The target was a MIP18 family-like domain-containing protein from Pseudomonadota.

Target sequence: MIRAEAMSEPENATVCDSIRDALRMIIDPELGRNIVDLGLIYDVSVEDGGIAHVTMTTTTKGCPASEYLKEAVRNCVWYVPGVEYAEVRLTYEPAWTPDMMAG

Starting antibody Fv, numbered sequentially along each chain: VH: DVQLQESGPSLVKPSQTLSLTCSVTGDSITRGFWSWIRKFPGNRLEYMGYVDPLGGAVYNPSLKSRISITRDTSKNQYYLDLNSVTTEDTATYYCANFYLPYWGQGTLVTVSA VL: DIVLTQSPATLSVTPGNSVSLSCRASQSISTTLHWYQQKSHESPRLLIKYAAFLESGIPSRFRGRGRGTRFRLSINSVETEDFGMYFCQQGYDSPLTFGGGTKLEIK

In silico complex, binder last:
Amino acid sequence: MIRAEAMSEPENATVCDSIRDALRMIIDPELGRNIVDLGLIYDVSVEDGGIAHVTMTTTTKGCPASEYLKEAVRNCVWYVPGVEYAEVRLTYEPAWTPDMMAG
Amino acid sequence: DVQLQESGPSLVKPSQTLSLTCSVTGDSITRGFWSWIRKFPGNRLEYMGYVDPLGGAVYNPSLKSRISITRDTSKNQYYLDLNSVTTEDTATYYCANFYLPYWGQGTLVTVSA
Amino acid sequence: DIVLTQSPATLSVTPGNSVSLSCRASQSISTTLHWYQQKSHESPRLLIKYAAFLESGIPSRFRGRGRGTRFRLSINSVETEDFGMYFCQQGYDSPLTFGGGTKLEIK
Repeated sequence: MIRAEAMSEPENATVCDSIRDALRMIIDPELGRNIVDLGLIYDVSVEDGGIAHVTMTTTTKGCPASEYLKEAVRNCVWYVPGVEYAEVRLTYEPAWTPDMMAG
Repeated sequence: DVQLQESGPSLVKPSQTLSLTCSVTGDSITRGFWSWIRKFPGNRLEYMGYVDPLGGAVYNPSLKSRISITRDTSKNQYYLDLNSVTTEDTATYYCANFYLPYWGQGTLVTVSA
Repeated sequence: DIVLTQSPATLSVTPGNSVSLSCRASQSISTTLHWYQQKSHESPRLLIKYAAFLESGIPSRFRGRGRGTRFRLSINSVETEDFGMYFCQQGYDSPLTFGGGTKLEIK
């Protein structure tokens, strides 16, 4: 029988794009640029059922605002259409470098 | 359900500060993006700015030297201050959350001597 | 600033017919284009988020599509309550901007 997978995959990819685009509204307080253009969002994926996974970093390990930034990301993603649950992970592997900024 | 209501003066004199309040019920202003938008005569809309979940404000550069958007999470309110107004600031001012289906009802502010 | 150009400025339609409204962006905004409706003496109402996602409570006769610089809002079988102003708004880059609007009116 035909798998339901084909109907889900295009929708999830569109939701991933929407998540990444929505995160452009969050401005990093240190550099004054949006966190997507700074390269702070390492990965975005969405599972069937609307479970979003965002892997992110900060410009400096141990930044005082890192937990607030993580929560802002979770909050933003939760409001994107197609997201039922948002899981945000902070990592420094790899450590962020200025070369990760969008040009 | 979430509701937004603008309040403040309907008449402001040139050179003064326009100050408006948005009262939010049904959700916390610590979540989402809370905006001020104005509609000029002639149906032109301008996105003035917003406060993000961190409490930081992002402003339209055309207003940057005159605008302040702040919030009071204990009152569940956020505010617009627009300094040094002129008659060109006459508009209907709306508060809105980008993710919600309805804006506030809007308040007409006339700038006139 | 990202400029959104809506066309036509005015669209006259007989109820029951279908229409399509255009919004063109001056640069790519991915899918981060939202549509609002504003009727006379009412506040704007969000219809569609992210080009294609219909907001809860909006009738299924409304459909959005587009990506990049070209976006459309379609209304299949226009009803009398659909007449009013329609605005597109980009959420891609600051400052956030609106299109000039399309007035949908009875023919």

All structures and binding outcomes described here were computed predictions, not measurements.

## Mutant 1: heavy-chain Val58

The first mutant carried threonine in place of heavy-chain Val58, a CDR-H2 residue that lay against target Ile27. The change was predicted to impair binding, and the starting design remained the template. No reliable complex was modelled, so the new contacts were unknown, but a hydroxyl may have suited the nonpolar Ile27 less well than a methyl group.

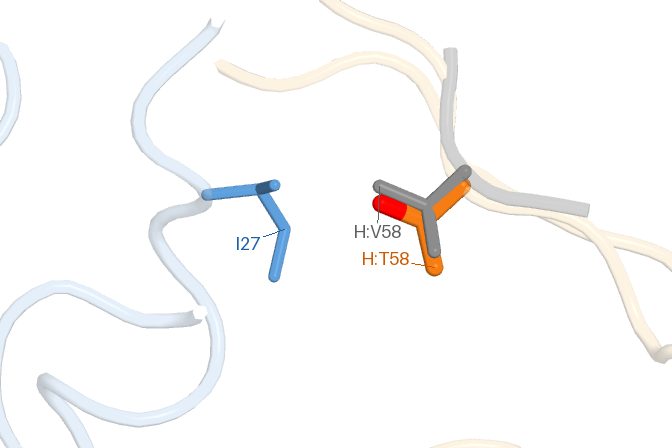
Threonine in place of heavy-chain Val58 near target Ile27, with the old side chain gray, the new one orange and target residues blue. These views use one predicted model apiece and draw its polar contacts as dashes; the text counts only contacts that most of the models share.

## Mutant 2: heavy-chain Pro53

Leucine was placed in CDR-H2 instead of heavy-chain Pro53, which had touched Ala72 and Asn75 on a target helix. This mutant was expected to be a stronger binder and became the template. Leucine kept those contacts and reached Glu71. Its longer side chain probably covered more of the helix, although heavy-chain Phe33 lost contact with target Cys76.

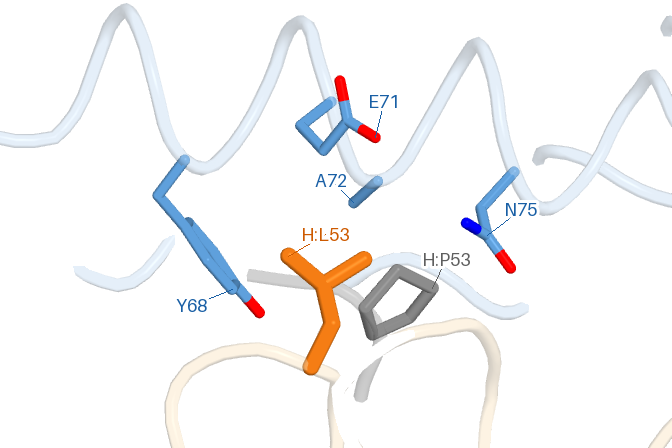
Leucine in place of heavy-chain Pro53, with target Tyr68, Glu71, Ala72 and Asn75.

## Mutant 3: light-chain Asp93

Light-chain Asp93 in CDR-L3 formed a salt bridge with target Arg24. Glutamine in its place was predicted to impair binding and was not retained. The neutral amide only grazed Arg24 and Met25, suggesting that the negative charge had mattered.

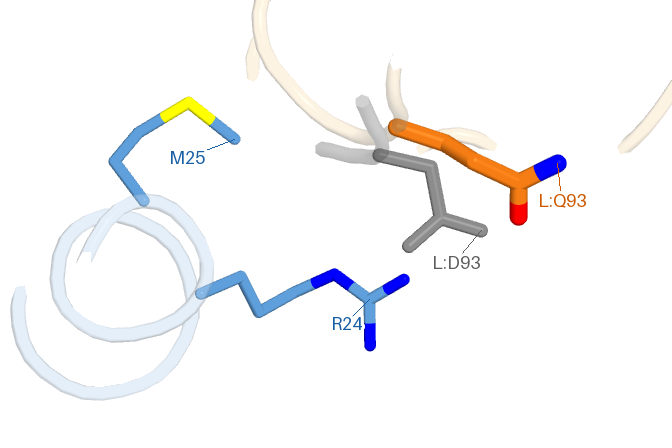
Glutamine in place of light-chain Asp93, with target Arg24 and Met25.

## Mutant 4: heavy-chain Leu54 and Gly56

This mutant combined isoleucine in place of heavy-chain Leu54 with phenylalanine in place of heavy-chain Gly56, both in CDR-H2. Leu54 had rested against target Tyr68, whereas Gly56 had no consistent partner. Together the changes were predicted to improve binding, and both entered the template.

Ile54 stayed against Tyr68, Phe56 met Ile27 and Pro29 in a target loop, and heavy-chain Val58 regained its contact with Ile27. Burial of this nonpolar loop was a plausible explanation, but the pairing did not reveal each change's share.

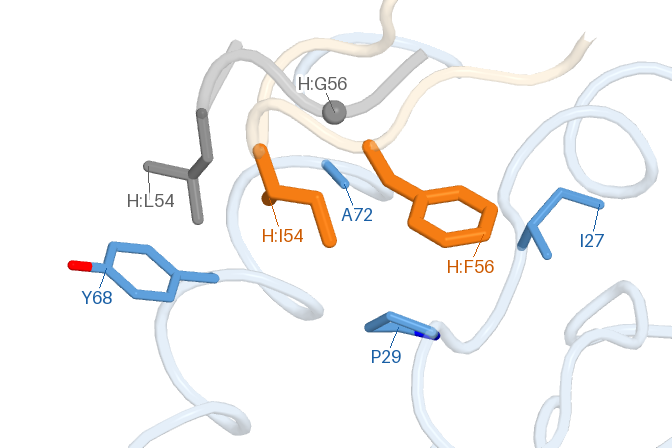
Isoleucine in place of heavy-chain Leu54 and phenylalanine in place of Gly56, with target Ile27, Pro29, Tyr68 and Ala72.

## Mutant 5: light-chain Thr32

Methionine was introduced in place of light-chain Thr32 in CDR-L1, which in the template made only marginal contact with target Asp21. A stronger binder was expected, and the mutant became the template.

Methionine lay against Asp21 and Ala22, where its long, flexible side chain probably filled space that threonine could not. The antibody also settled differently on the target. Heavy-chain Arg31 gained a backbone hydrogen bond to target Asn75, and heavy-chain Asp52 both touched and hydrogen-bonded to target Tyr68, so part of the benefit may have arisen far from the change.

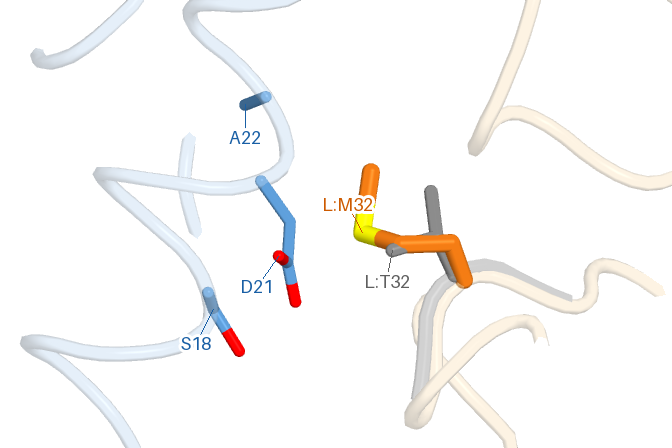
Methionine in place of light-chain Thr32, with target Ser18, Asp21 and Ala22.

## Mutant 6: heavy-chain Arg31 and light-chain Leu96

Lysine in place of heavy-chain Arg31 (CDR-H1) was paired with methionine in place of light-chain Leu96 (CDR-L3). The arginine had made the backbone bond to target Asn75, and the leucine had touched target Met25. Predicted binding was essentially unchanged, and the template was kept. Both interactions survived, probably because one used the backbone and the other was taken over by a similarly nonpolar side chain.

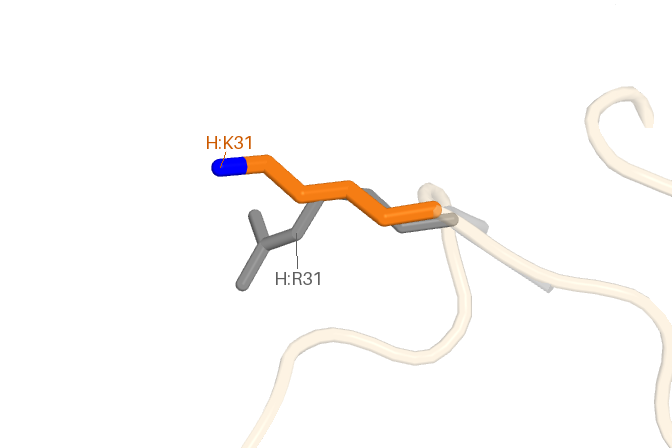
Lysine in place of heavy-chain Arg31, with no target residue close enough to be drawn.

## Mutant 7: heavy-chain Phe56

Glutamate was tried in place of heavy-chain Phe56, whose ring covered target Ile27 and Pro29. The mutant was expected to be a much weaker binder and was set aside. Glutamate touched only Pro29, the antibody moved, and the heavy-chain hydrogen bonds to Asn75 and Tyr68 disappeared. A carboxylate was probably costly to bury against this nonpolar loop.

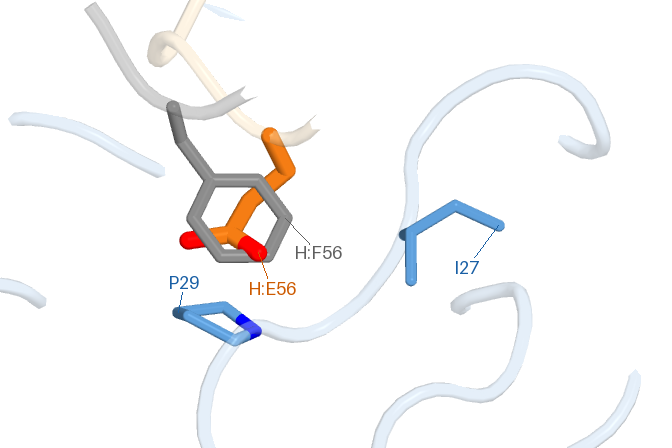
Glutamate in place of heavy-chain Phe56, with target Ile27 and Pro29.

## Mutant 8: light-chain Tyr50

Light-chain Tyr50 in CDR-L2 spanned target Ser18, Val80 and Pro81. Proline in its place was predicted to impair binding severely, leaving the template as it was. Only a glancing contact with Pro81 remained, and heavy-chain Arg31 and Asp52 lost their hydrogen bonds to the target. Proline was probably too short to bridge the site and may also have strained the loop.

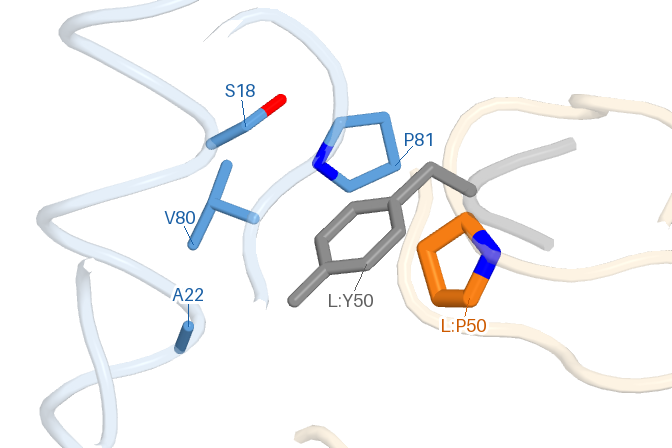
Proline in place of light-chain Tyr50, with target Ser18, Ala22, Val80 and Pro81.

## Mutant 9: heavy-chain Phe98 and light-chain Gly91

Histidine in place of heavy-chain Phe98 (CDR-H3) accompanied tyrosine in place of light-chain Gly91 (CDR-L3). Phe98 had lain against target Met25, which Gly91 scarcely reached. The pair was predicted to impair binding, and neither change was kept.

Both new rings contacted Met25, but the heavy-chain Arg31 and Asp52 bonds were lost. Added polarity or crowding around the methionine could have been responsible, and the two changes could not be separated.

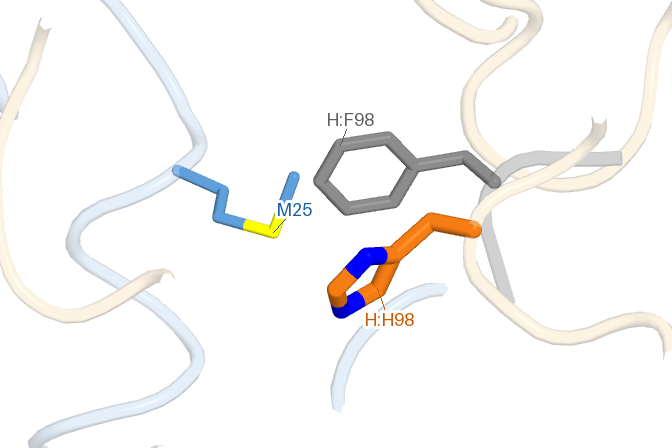
Histidine in place of heavy-chain Phe98, with target Met25.

## Mutant 10: heavy-chain Phe56 and light-chain Ser94

This mutant had isoleucine in place of heavy-chain Phe56 and glycine in place of light-chain Ser94 (CDR-L3). Phe56 had covered target Ile27 and Pro29, while Ser94 brushed Met25. A weaker binder was expected, so the template stood.

Gly94 remained at the fringe of Met25, and Ile56 touched Pro29 but not Ile27. The loop may have needed a broad ring as well as nonpolar character, although an effect of the more flexible glycine could not be excluded.

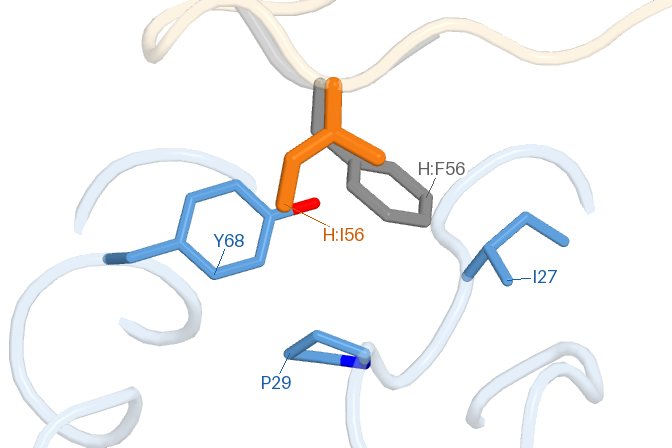
Isoleucine in place of heavy-chain Phe56, with target Ile27, Pro29 and Tyr68.

## Mutant 11: light-chain Ser30 and Tyr50

Asparagine in place of light-chain Ser30 (CDR-L1) was combined with lysine in place of light-chain Tyr50. The serine had hydrogen-bonded to target Asp21, and the tyrosine had met Ser18, Val80 and Pro81. Binding was predicted to be greatly impaired, and both changes were dropped. The complex could not be modelled with confidence. Loss of the tyrosine ring was consistent with mutant 8, but asparagine may also have contributed.

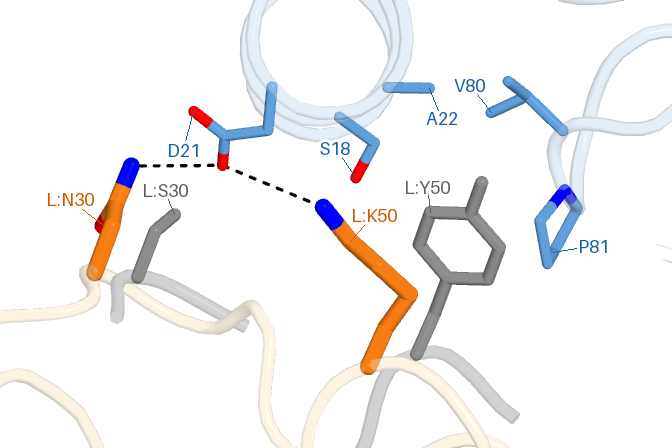
Lysine in place of light-chain Tyr50 and asparagine in place of Ser30, with target Ser18, Asp21, Ala22, Val80 and Pro81.

## Mutant 12: heavy-chain Leu100

Heavy-chain Leu100 in CDR-H3 leaned against target Tyr79. With valine in its place, the mutant was expected to bind about as well as the template, which was retained. Valine still reached Tyr79, so a shorter aliphatic side chain appeared sufficient.

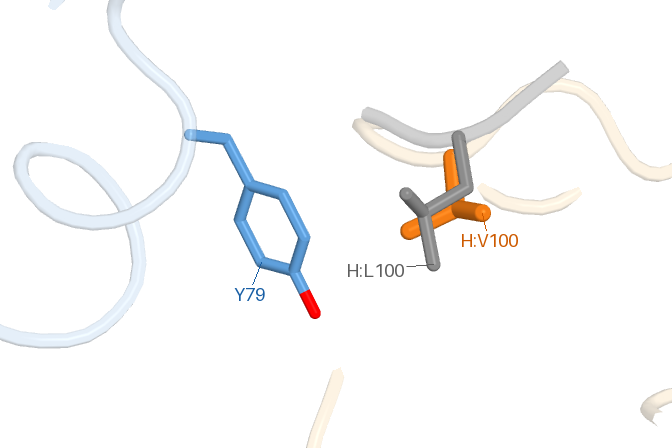
Valine in place of heavy-chain Leu100, with target Tyr79.

## Mutant 13: heavy-chain Leu100

Phenylalanine was then tested in place of the same leucine beside target Tyr79. This change was predicted to impair binding and was not adopted. The ring found no stable partner on the target, and heavy-chain Arg31 lost its bond to Asn75. Since leucine and valine both fitted, phenylalanine was probably too bulky or too rigid.

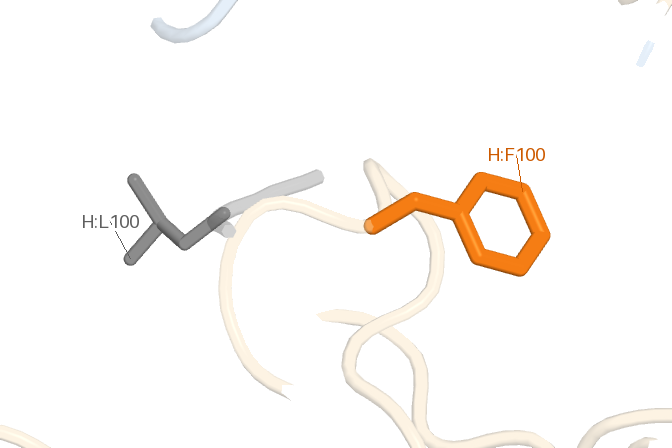
Phenylalanine in place of heavy-chain Leu100, with the old binder laid onto the new pose and no target residue close enough to be drawn.

## Mutant 14: heavy-chain Tyr99

Isoleucine was introduced in place of heavy-chain Tyr99, a CDR-H3 residue in contact with target Cys76 and Tyr79. The mutant was expected to be a weaker binder and was discarded. Isoleucine kept Tyr79 but missed Cys76, and the heavy-chain Arg31 bond to Asn75 was lost. The smaller, branched side chain apparently covered less of the helix.

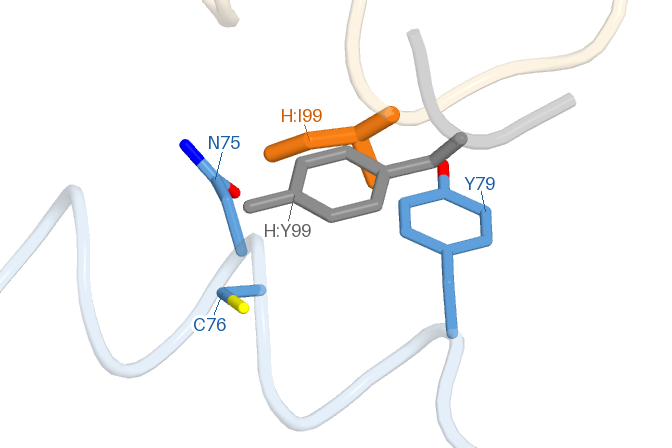
Isoleucine in place of heavy-chain Tyr99, with target Asn75, Cys76 and Tyr79.

## Mutant 15: light-chain Tyr92

Light-chain Tyr92 in CDR-L3 lay against target Asp21 and Arg24 and made a backbone hydrogen bond to the latter. Proline in its place was predicted to impair binding sharply and was not carried forward.

Proline touched Asp21, Ala22, Arg24 and Met25, but the hydrogen bond was gone, and light-chain Leu96 left Met25. Its constrained backbone may have reshaped the loop, at a cost that the wider spread of contacts did not repay.

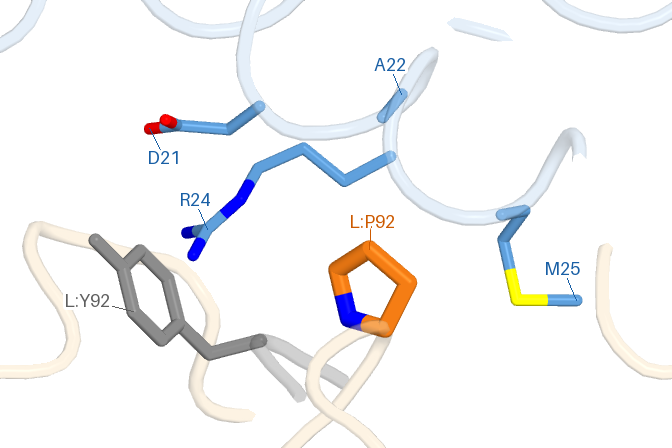
Proline in place of light-chain Tyr92, with target Asp21, Ala22, Arg24 and Met25.

## Mutant 16: heavy-chain Tyr99

Glutamate was tested in place of heavy-chain Tyr99, the partner of target Cys76 and Tyr79. A far weaker binder was expected, and the template was unchanged. Like isoleucine, glutamate retained only Tyr79, but here the antibody also shifted and lost the heavy-chain bonds to both Asn75 and Tyr68. Placing a charge on this uncharged patch probably compounded the loss of the ring.

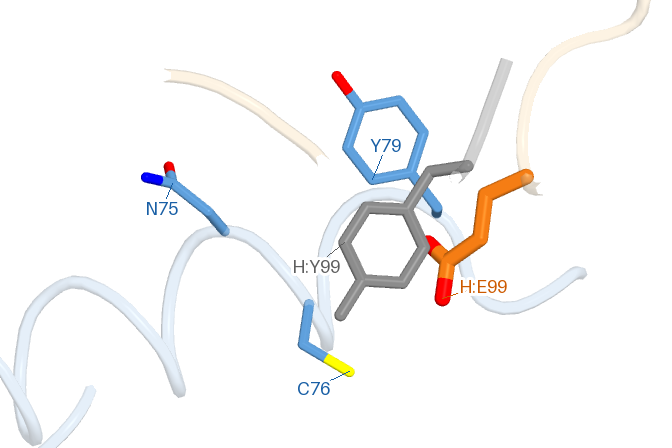
Glutamate in place of heavy-chain Tyr99, with target Asn75, Cys76 and Tyr79.

## Mutant 17: heavy-chain Leu53

The original proline was restored in place of heavy-chain Leu53, which touched target Glu71, Ala72 and Asn75. The reversion was predicted to impair binding, so leucine stayed. Proline did not reach Glu71, and the antibody repositioned, bringing heavy-chain Phe33 against target Ile26 and Cys76 but breaking the heavy-chain Arg31 and Asp52 bonds. As in mutant 2, leucine's reach seemed to suit this helix.

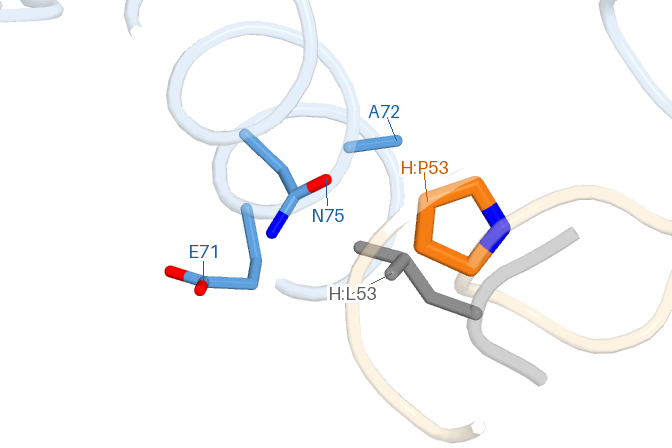
Proline in place of heavy-chain Leu53, with target Glu71, Ala72 and Asn75.

## What the predictions favored

The best design was mutant 5, which carried heavy-chain Leu53, Ile54 and Phe56 and light-chain Met32. Its interface was modelled with confidence, and it was expected to be a far stronger binder than the starting antibody.

Final sequence: VH: DVQLQESGPSLVKPSQTLSLTCSVTGDSITRGFWSWIRKFPGNRLEYMGYVDLIGFAVYNPSLKSRISITRDTSKNQYYLDLNSVTTEDTATYYCANFYLPYWGQGTLVTVSA VL: DIVLTQSPATLSVTPGNSVSLSCRASQSISTMLHWYQQKSHESPRLLIKYAAFLESGIPSRFRGRGRGTRFRLSINSVETEDFGMYFCQQGYDSPLTFGGGTKLEIK

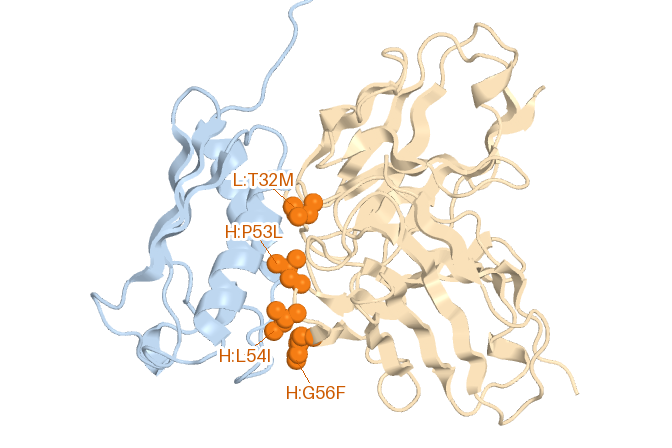
The whole final complex, with the target pale blue, the binder pale orange and the side chains that differ from the start as orange spheres.

The predictions favored nonpolar side chains long enough to reach the target's helices: leucine at heavy-chain 53 against Glu71, Ala72 and Asn75, and methionine at light-chain 32 against Asp21 and Ala22. They favored aromatic rings at heavy-chain 56 over Ile27 and Pro29, at heavy-chain 99 over Cys76 and Tyr79, and at light-chain 50 across Ser18, Val80 and Pro81. Modest aliphatic residues suited heavy-chain 58 beside Ile27 and heavy-chain 100 beside Tyr79. Target Met25 was met by nonpolar heavy-chain Phe98 and light-chain Leu96, though neither was varied alone.

Among polar interactions, the models favored keeping light-chain Asp93 and Tyr92 at target Arg24. The hydrogen bonds from heavy-chain Arg31 to Asn75 and Asp52 to Tyr68 accompanied the best arrangement and were often absent when predicted binding fell. The predictions argued against glutamate at heavy-chain 56 or 99, threonine at heavy-chain 58, a bulky ring at heavy-chain 100, removal of the charge at light-chain 93, and proline at heavy-chain 53 or light-chain 50 or 92.